# Shaping a nanobody against the Variovorax protease inhibitor Inh

The target is the protease inhibitor Inh from an unclassified Variovorax, possibly just one domain of it.

Target sequence: MNRMPMLCLIAFTALNCDAQTEALDGAWVAKWNAPNGTGREAKVAIKGEQGTWKMATSRMNREDPCNGNPIPFDVSKSDEGVAFAMSPSKGMAGCGQDYTLKMKKVDDKTMEGSFRDGRTFTVTRQ

The site is made of loops, with parts of nearby helices and strands, and mixes charged and nonpolar side chains. The binder is a 114-residue nanobody whose three variable loops are called CDR1, CDR2 and CDR3.

Starting nanobody: QVQLVESGGGLVQVGGSLRLSCVVSGSIFRYGGVGWYRQAPGKRREMVADISTSGSTNYAGSVKGRFTISRDNAKKTSYLQMNNVKPEDTGVYYCRLELFHDYWGQGTQVTVSS

The two are predicted to dock like this:
């Protein structure tokens, strides 16, 4: 029974190196607007330090190769917030370049961030 | 790296015509819809027209009947034909390719003068 560092000590019976990772585990929905104001969303699943991002189909993205499979990402945490290191290149050929989404926790159910073009997105626990 | 380059902007008289082009570097052009947007000084960037990969089009009400969007997949190019231009059409025109990422061009200035 132990005895792990604080990151691992949520309960006496658990080895809790992944306590903060478990705080993010589960199903989330990301939401943002397209530049024309039309809503967009993605289903997000996090388990441990890994997750998937599956963008909902729209009239404009129906043939996007990223729609075939959920896009994998790695989760990291720092003093600056939460980051998803997106790997669309591992999801599907032609699905675009890898990049990082950065966000901050707003509360225990909501994270907020911005894409490179300045548009904001939210990630909300389901 | 995908790049979008707009061209064809410039001065045009009220009631005149202008054709803008957006050339996309890379084969990903065929996967995404193309949108044209404009931004006047002090205003938000607004949608003008878009065209899906299947060719379906949508227009802002303020330009419907005057502007026509098209795409040429072989040239990886979208066109915006602007007819009967008005002073309110003045602004920087941007193209956008919608995929998993949104890709934007740098913009081309259109100035409508009397």
């Amino acid at each position: 029974m132990n005895r792990m560092p604080m990151l691992c000590l949520i309960a006496f019976t658990a080895l809790n190196c992944d306590a903060q990772t478990e705080a993010l585990d589960g199903a989330w929905v990301a939401k943002w607007n397209a530049p024309n104001g039309t809503g967009r969303e993605a289903k997000v699943a996090i388990k441990g330090e890994q997750g998937t991002w599956k963008m909902a189909t729209s009239r404009m993205n129906r043939e996007d190769p990223c729609n075939g499979n959920p896009i994998p990402f790695d989760v990291s945490k720092s003093d600056e917030g939460v980051a998803f290191a997106m790997s669309p290149s591992k999801g599907m050929a032609g699905c675009g370049q890898d990049y990082t989404l950065k966000m901050k926790k707003v509360d225990d159910k909501t994270m907020e961030g911005s894409f490179r073009d300045g548009r904001t997105f939210t990630v909300t626990r389901q | 790296q995908v790049q979008l380059v707009e061209s064809g902007g410039g001065l045009v008289q009220v009631g005149g015509s202008l054709r803008l082009s957006c050339v996309v570097s890379g084969s990903i052009f065929r996967y995404g819809g193309v949108g044209w947007y404009r931004q006047a000084p002090g205003k938000r960037r607004e949608m003008v027209a878009d065209i899906s990969t299947s060719g379906s089009t949508n227009y802002a009400g303020s330009v419907k009947g005057r502007f026509t969007i098209s795409r040429d997949n072989a040239k990886k190019t979208s066109y915006l034909q602007m007819n009967n231009v008005k002073p309110e059409d003045t602004g920087v025109y941007y193209c956008r390719l919608e995929l998993f990422h949104d890709y934007w061009g740098q913009g081309t200035q259109v100035t409508v003068s009397s």

All structures and outcomes here come from a prediction model, not from measurement, and real binding may differ. Numbering runs sequentially along each chain and follows no antibody scheme. Every swap is made in the nanobody, and each design is compared with its parent, the best design so far.

## The middle of CDR3

The nanobody's Leu99 rests against the target's Asp64. What follows from changing leucine 99 to valine?

Result: The design is predicted to bind more weakly and is dropped. The model cannot place it reliably, so the cause is uncertain, though a short side chain that branches near the backbone may fit this loop poorly.

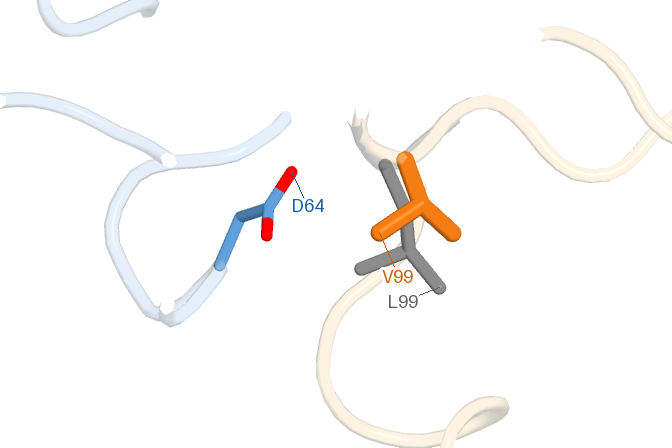
Leucine 99 to valine beside the target's Asp64, with the old side chain gray, the new one orange and target residues blue. In every panel, a dashed line is a polar contact in that particular model; the discussion ignores those that don't recur across predictions.

Phe100 lies against the target's Met55, Cys66, Ile71, Pro88 and Tyr99, with a backbone hydrogen bond to Asp64. How does phenylalanine 100 to glutamine fare?

Result: This design is more likely to bind, by the model, and becomes the parent. Gln100 keeps the Met55 contact and the Asp64 bond and adds a hydrogen bond to Asn67, while the nanobody's Glu98 gains one to the target's Ser58. A flexible amide may suit this partly polar spot better than a ring does, despite touching less of it.

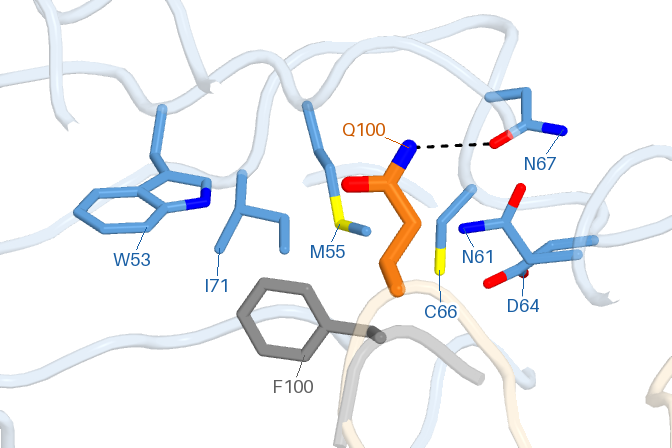
Phenylalanine 100 to glutamine among target residues including Met55, Asp64, Cys66, Asn67 and Ile71.

## CDR1 and the target's Met60

Gly32 only grazes the target's Met60. What does glycine 32 to proline do?

Result: The swap is predicted to be damaging and is discarded. Pro32 brushes the target's Asp64, the nanobody shifts, and its Gly33 loses a backbone hydrogen bond to Met60. Proline's ring probably restricts the shape this loop needs.

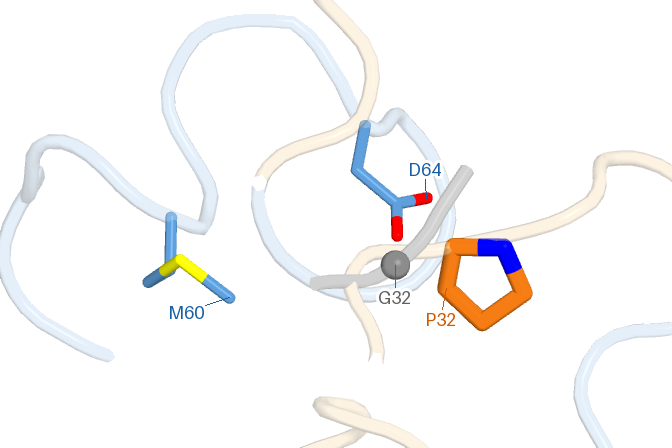
Glycine 32 to proline near the target's Met60 and Asp64.

Gly33 bonds to the target's Met60, backbone to backbone. What happens on changing glycine 33 to glutamate?

Result: The design is far inferior by the score, so glycine stays. No dependable binding arrangement emerges. Where two backbones meet so closely, there may be little room for a side chain.

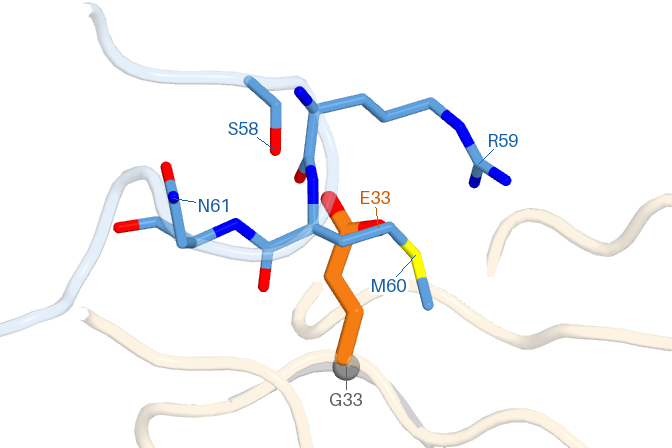
Glycine 33 to glutamate, laid onto the parent's pose beside the target's Ser58, Arg59, Met60 and Asn61.

Gly35 makes only faint contact with the target's Met60. What is the effect of glycine 35 to valine?

Result: By the model, this design is much less likely to bind, and it is set aside. Its position on the target is uncertain. Valine may fill space that Met60 or neighboring nanobody side chains need.

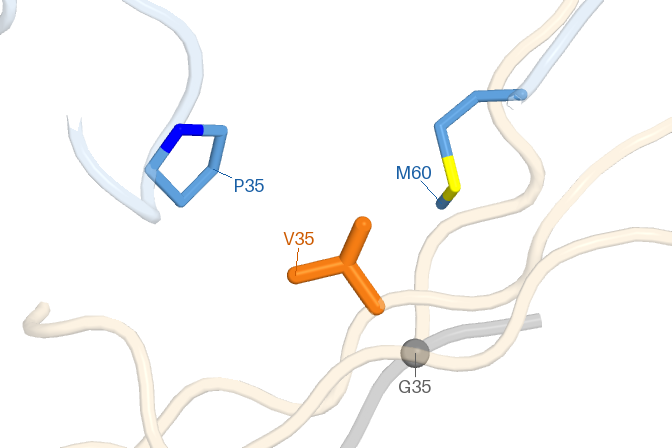
Glycine 35 to valine near the target's Pro35 and Met60.

Gly32 skims the target's Met60, and Leu99 leans on its Asp64. What comes of combining glycine 32 to leucine with leucine 99 to glutamine?

Result: The pair is predicted to be tolerated, with no real gain, and the parent stands. Leu32 meets the target's Asn61 and Asp64, while Gln99 hydrogen-bonds to both and touches Cys95. The nanobody's Glu98 and Gln100 lose their bonds to Ser58 and Asp64, so gains and losses may cancel. Neither swap can be judged alone.

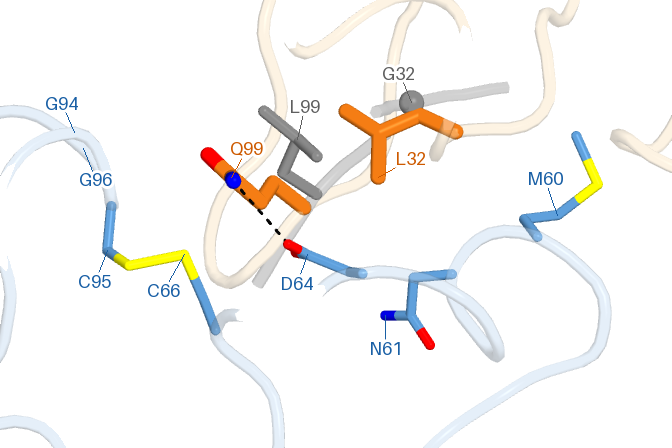
Glycine 32 to leucine and leucine 99 to glutamine, with target residues including Met60, Asn61, Asp64 and Cys95.

Back at Gly33 and its backbone bond to the target's Met60, how does glycine 33 to serine compare?

Result: Weaker binding is predicted, and the swap is left behind. The nanobody sits differently, and Ser33 has no lasting contact with the target. Even a small side chain seems to upset the backbone pairing.

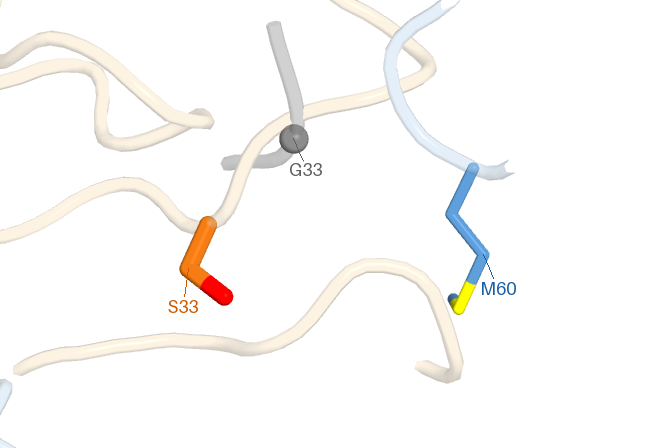
Glycine 33 to serine beside the target's Met60.

## Around the rim

Tyr103, at the end of CDR3, lightly touches the target's Gly96 and Gln97. What does tyrosine 103 to glycine bring?

Result: The design is inferior by the score and is not kept. Gly103 holds no contact, the nanobody's Glu98 loses its links to the target's Arg40 and Ser58, and Gln100 loses its bond to Asp64. These indirect losses suggest that the tyrosine braces CDR3.

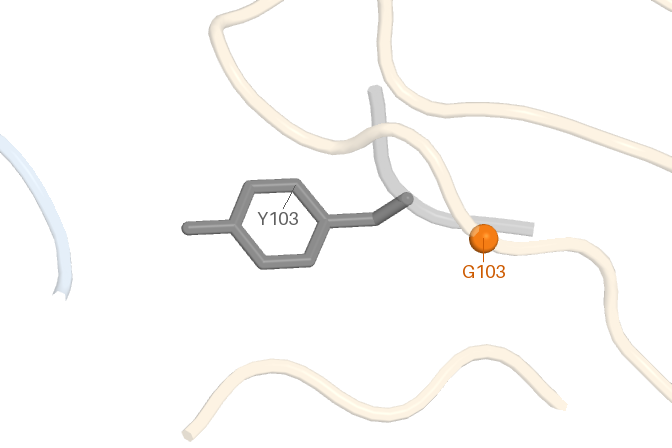
Tyrosine 103 to glycine, with the old binder laid onto the new pose and no target residue close enough to draw.

In CDR1, Ile28 just reaches the target's Gly94. What about isoleucine 28 to arginine?

Result: This design is predicted to bind more tightly and takes over as parent. Arg28 forms a salt bridge with the target's Asp64 and a hydrogen bond to the Gly94 backbone. A long, positive side chain can reach an acid that isoleucine cannot pair with, which likely explains the gain. Contacts also rearrange in CDR3, where Gln100 trades the target's Asn67 for Cys66 and Ile71, and Asp102 loses a salt bridge to Arg119.

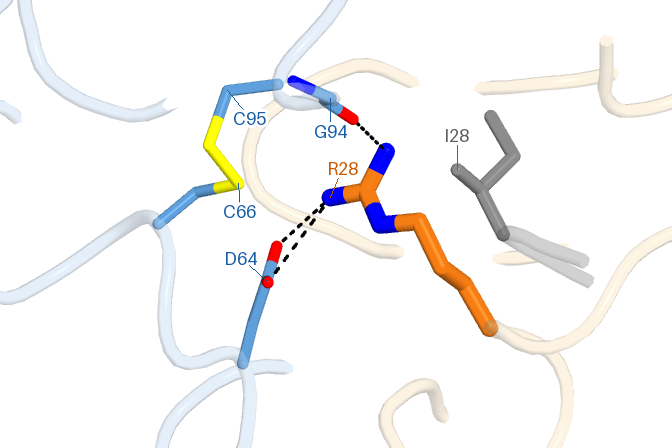
Isoleucine 28 to arginine with the target's Asp64, Cys66, Gly94 and Cys95.

In CDR2, Ile51 has only a glancing contact with the target's Met60. How does isoleucine 51 to valine turn out?

Result: The score is essentially level, and the parent is retained. Val51 is just as marginal to the interface, so one carbon fewer probably matters little.

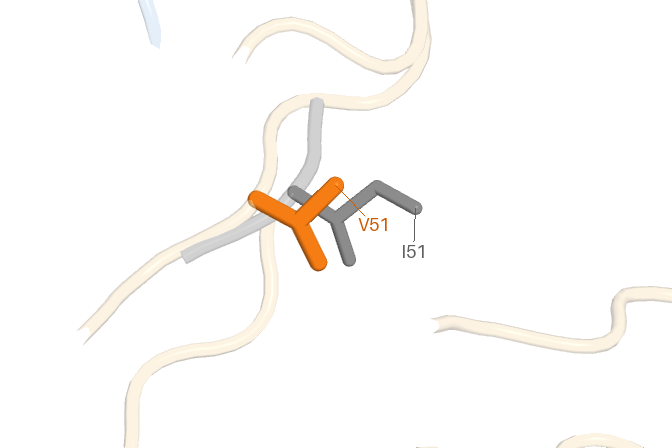
Isoleucine 51 to valine, with no target residue near enough to draw.

## Facing the target's Met60, Arg40 and Pro35

Gly33 still pairs with the backbone of the target's Met60. What follows from glycine 33 to threonine?

Result: The swap is predicted to be severely damaging and is rejected. The model finds no convincing placement. Glutamate, serine and threonine all fall short here, which points to a need for glycine's small size or backbone freedom.

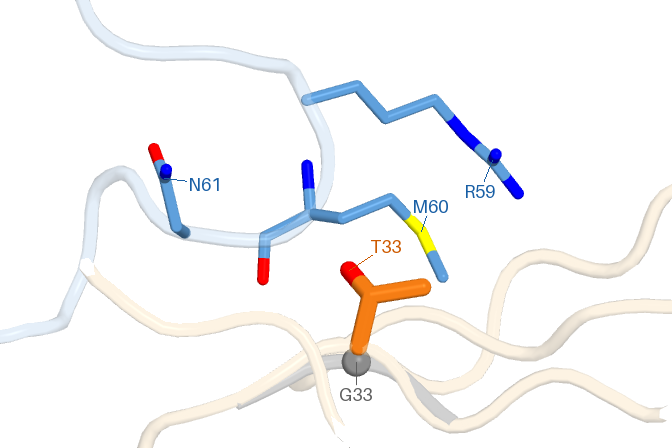
Glycine 33 to threonine, laid onto the parent's pose by the target's Arg59, Met60 and Asn61.

Glu98 makes a salt bridge with the target's Arg40, hydrogen-bonds to Ser58 and lies against Met60. What does glutamate 98 to tryptophan do?

Result: Binding is predicted to be far weaker, so glutamate remains. The complex cannot be modelled with confidence. The swap removes a charge partner and adds a bulky ring, and both may contribute.

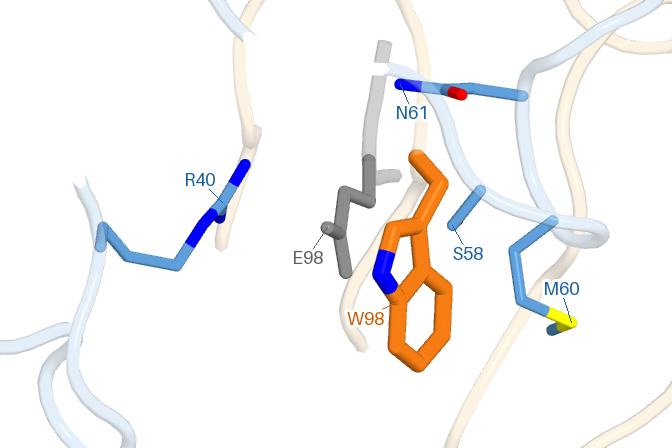
Glutamate 98 to tryptophan among the target's Arg40, Ser58, Met60 and Asn61.

Arg96 touches the target's Pro35 and sits near the like charge of its Arg40, while His101 has no consistent contact in this parent. What happens with arginine 96 to leucine plus histidine 101 to isoleucine?

Result: The pair is predicted to be advantageous, and both swaps enter the new parent. Leu96 keeps the Pro35 contact without the charge repulsion, and Ile101 settles against the target's Tyr99. The nanobody's Tyr37 also gains a hydrogen bond to the target's Asn36 backbone, though Glu98 loses its bond to Ser58. Relieved repulsion and added nonpolar contact are both plausible causes, and their shares cannot be separated.

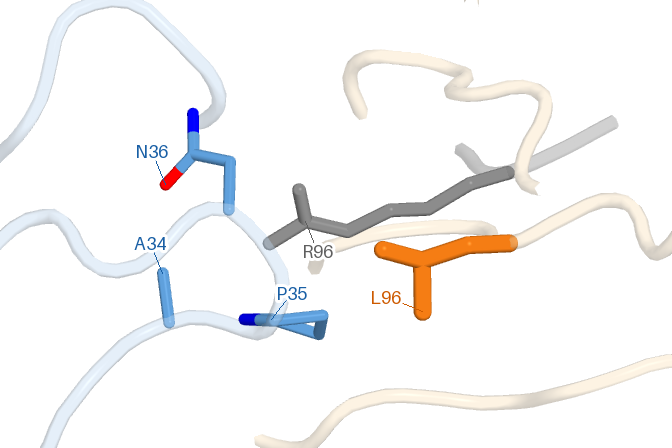
Arginine 96 to leucine beside the target's Ala34, Pro35 and Asn36.

## Across CDR1 and CDR3

Tyr31 lies on the target's Asp64 and Pro65. What is the effect of tyrosine 31 to phenylalanine?

Result: By the model, the design is about as likely to bind, and the parent stays. Phe31 keeps both contacts, suggesting that the ring does the work and the hydroxyl adds little.

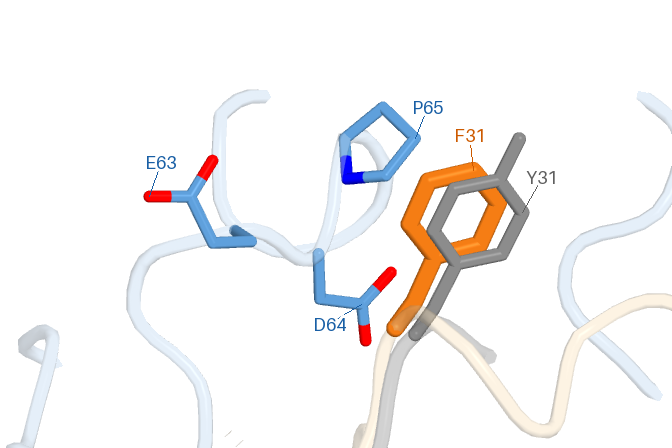
Tyrosine 31 to phenylalanine with the target's Glu63, Asp64 and Pro65.

Glu98 now pairs with the target's Arg40 and touches Met60. How does glutamate 98 to serine fare?

Result: The design is less likely to bind, by the model, and goes no further. Ser98 still touches Met60, but the salt bridge is gone. Serine adds no bulk, so this supports the idea that the charge pair itself matters.

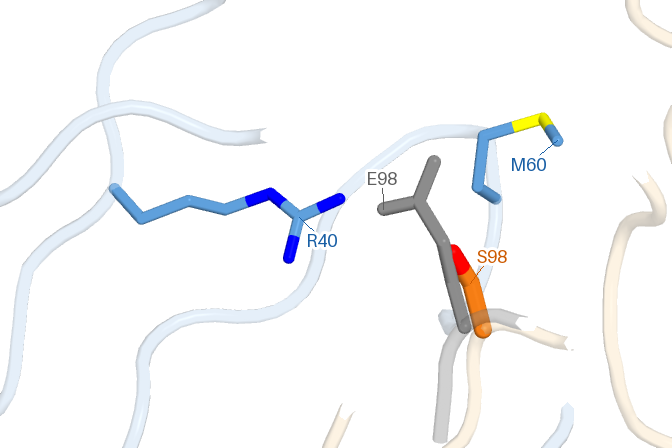
Glutamate 98 to serine near the target's Arg40 and Met60.

Val34 is barely in contact with the target's Met60. What comes of valine 34 to isoleucine?

Result: The swap is predicted to be neutral and is not adopted. Ile34 only skims Met60 too, so the added carbon seems to find little to do.

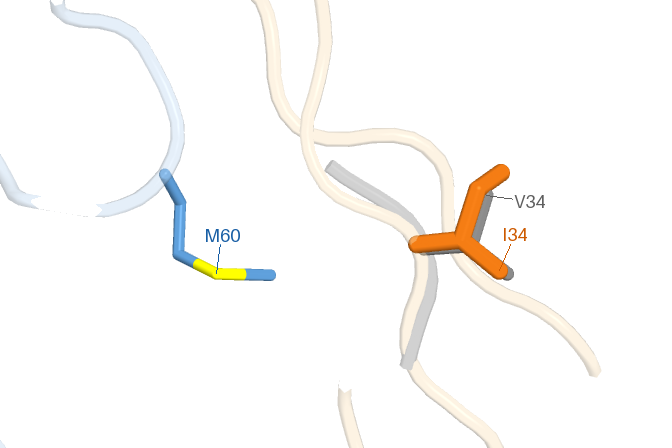
Valine 34 to isoleucine near the target's Met60.

Ile101 presses on the target's Tyr99. What about isoleucine 101 to valine?

Result: Predicted binding is about the same, and isoleucine is kept. Val101 still meets Tyr99, so either branched, nonpolar side chain appears sufficient.

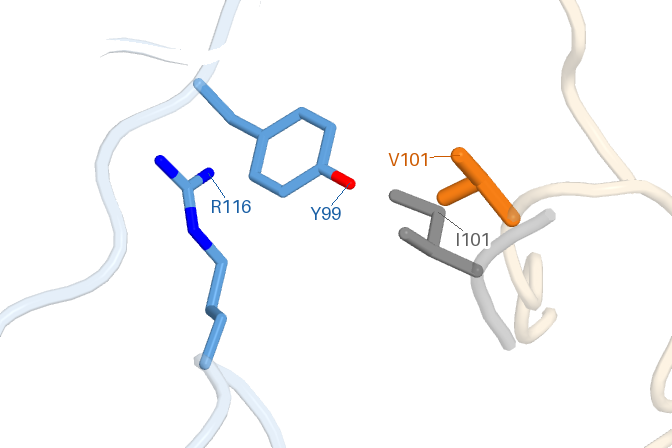
Isoleucine 101 to valine with the target's Tyr99 and Arg116.

Arg28 holds its salt bridge with the target's Asp64. What does arginine 28 to lysine do?

Result: The lysine design is inferior by the score, and arginine stays. Lys28 hydrogen-bonds to the target's Gly94 backbone but does not bridge to Asp64. Positive charge alone seems insufficient, perhaps because the pairing needs arginine's longer reach and broad, flat tip.

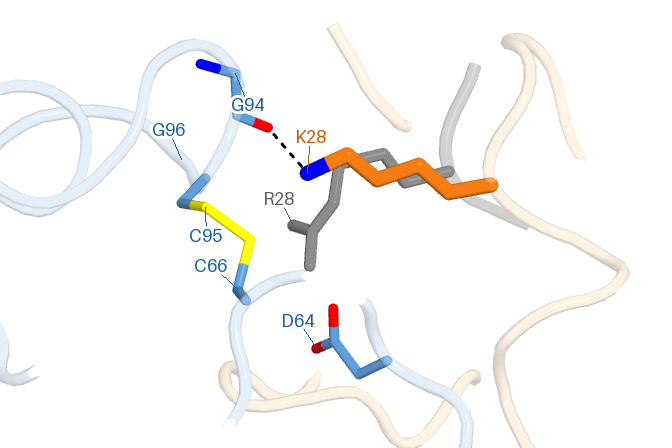
Arginine 28 to lysine among target residues including Asp64, Cys66 and Gly94.

## What this target wants

The best design carries four swaps: isoleucine 28 to arginine, arginine 96 to leucine, phenylalanine 100 to glutamine and histidine 101 to isoleucine. It is far superior to the start by the score, and the model is confident of its interface.

Final nanobody: QVQLVESGGGLVQVGGSLRLSCVVSGSRFRYGGVGWYRQAPGKRREMVADISTSGSTNYAGSVKGRFTISRDNAKKTSYLQMNNVKPEDTGVYYCLLELQIDYWGQGTQVTVSS

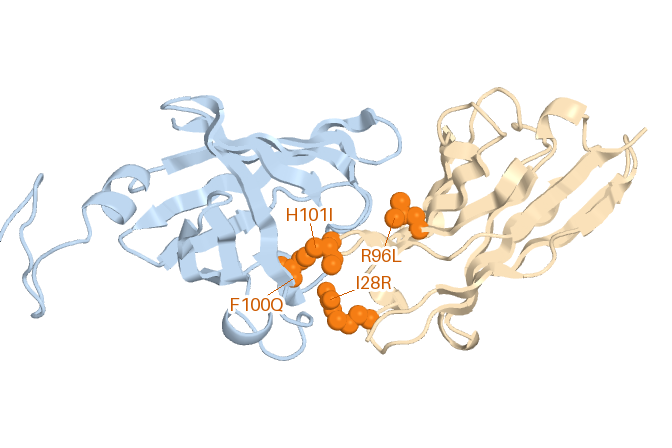
The final complex, with the target pale blue, the nanobody pale orange and the side chains that differ from the start as orange spheres.

The predictions favor specific charge partners: arginine at nanobody position 28 for the target's Asp64, and glutamate at 98 for its Arg40. They prefer glutamine to phenylalanine at 100, which ends up against the target's Cys66 and Ile71. They favor leucine at 96 on the target's Pro35 together with isoleucine or valine at 101 on its Tyr99, and accept tyrosine or phenylalanine at 31 over its Asp64 and Pro65.

The target's Met60 is best met by an unobstructed backbone at Gly33, with glycine at 35 as well. Other modelled contacts go untested: the nanobody's Asp50, Ser52 and Ser56 hold the target's Arg59, its Tyr37, Met47 and Trp104 cover Pro35 and Asn36, and its Asp102 again pairs with Arg119.

The predictions argue against adding side chains at nanobody positions 33 or 35, proline at 32, valine at 99, lysine at 28, and giving up the acid at 98. They also favor keeping Tyr103, a reminder that a residue can matter while hardly touching the target.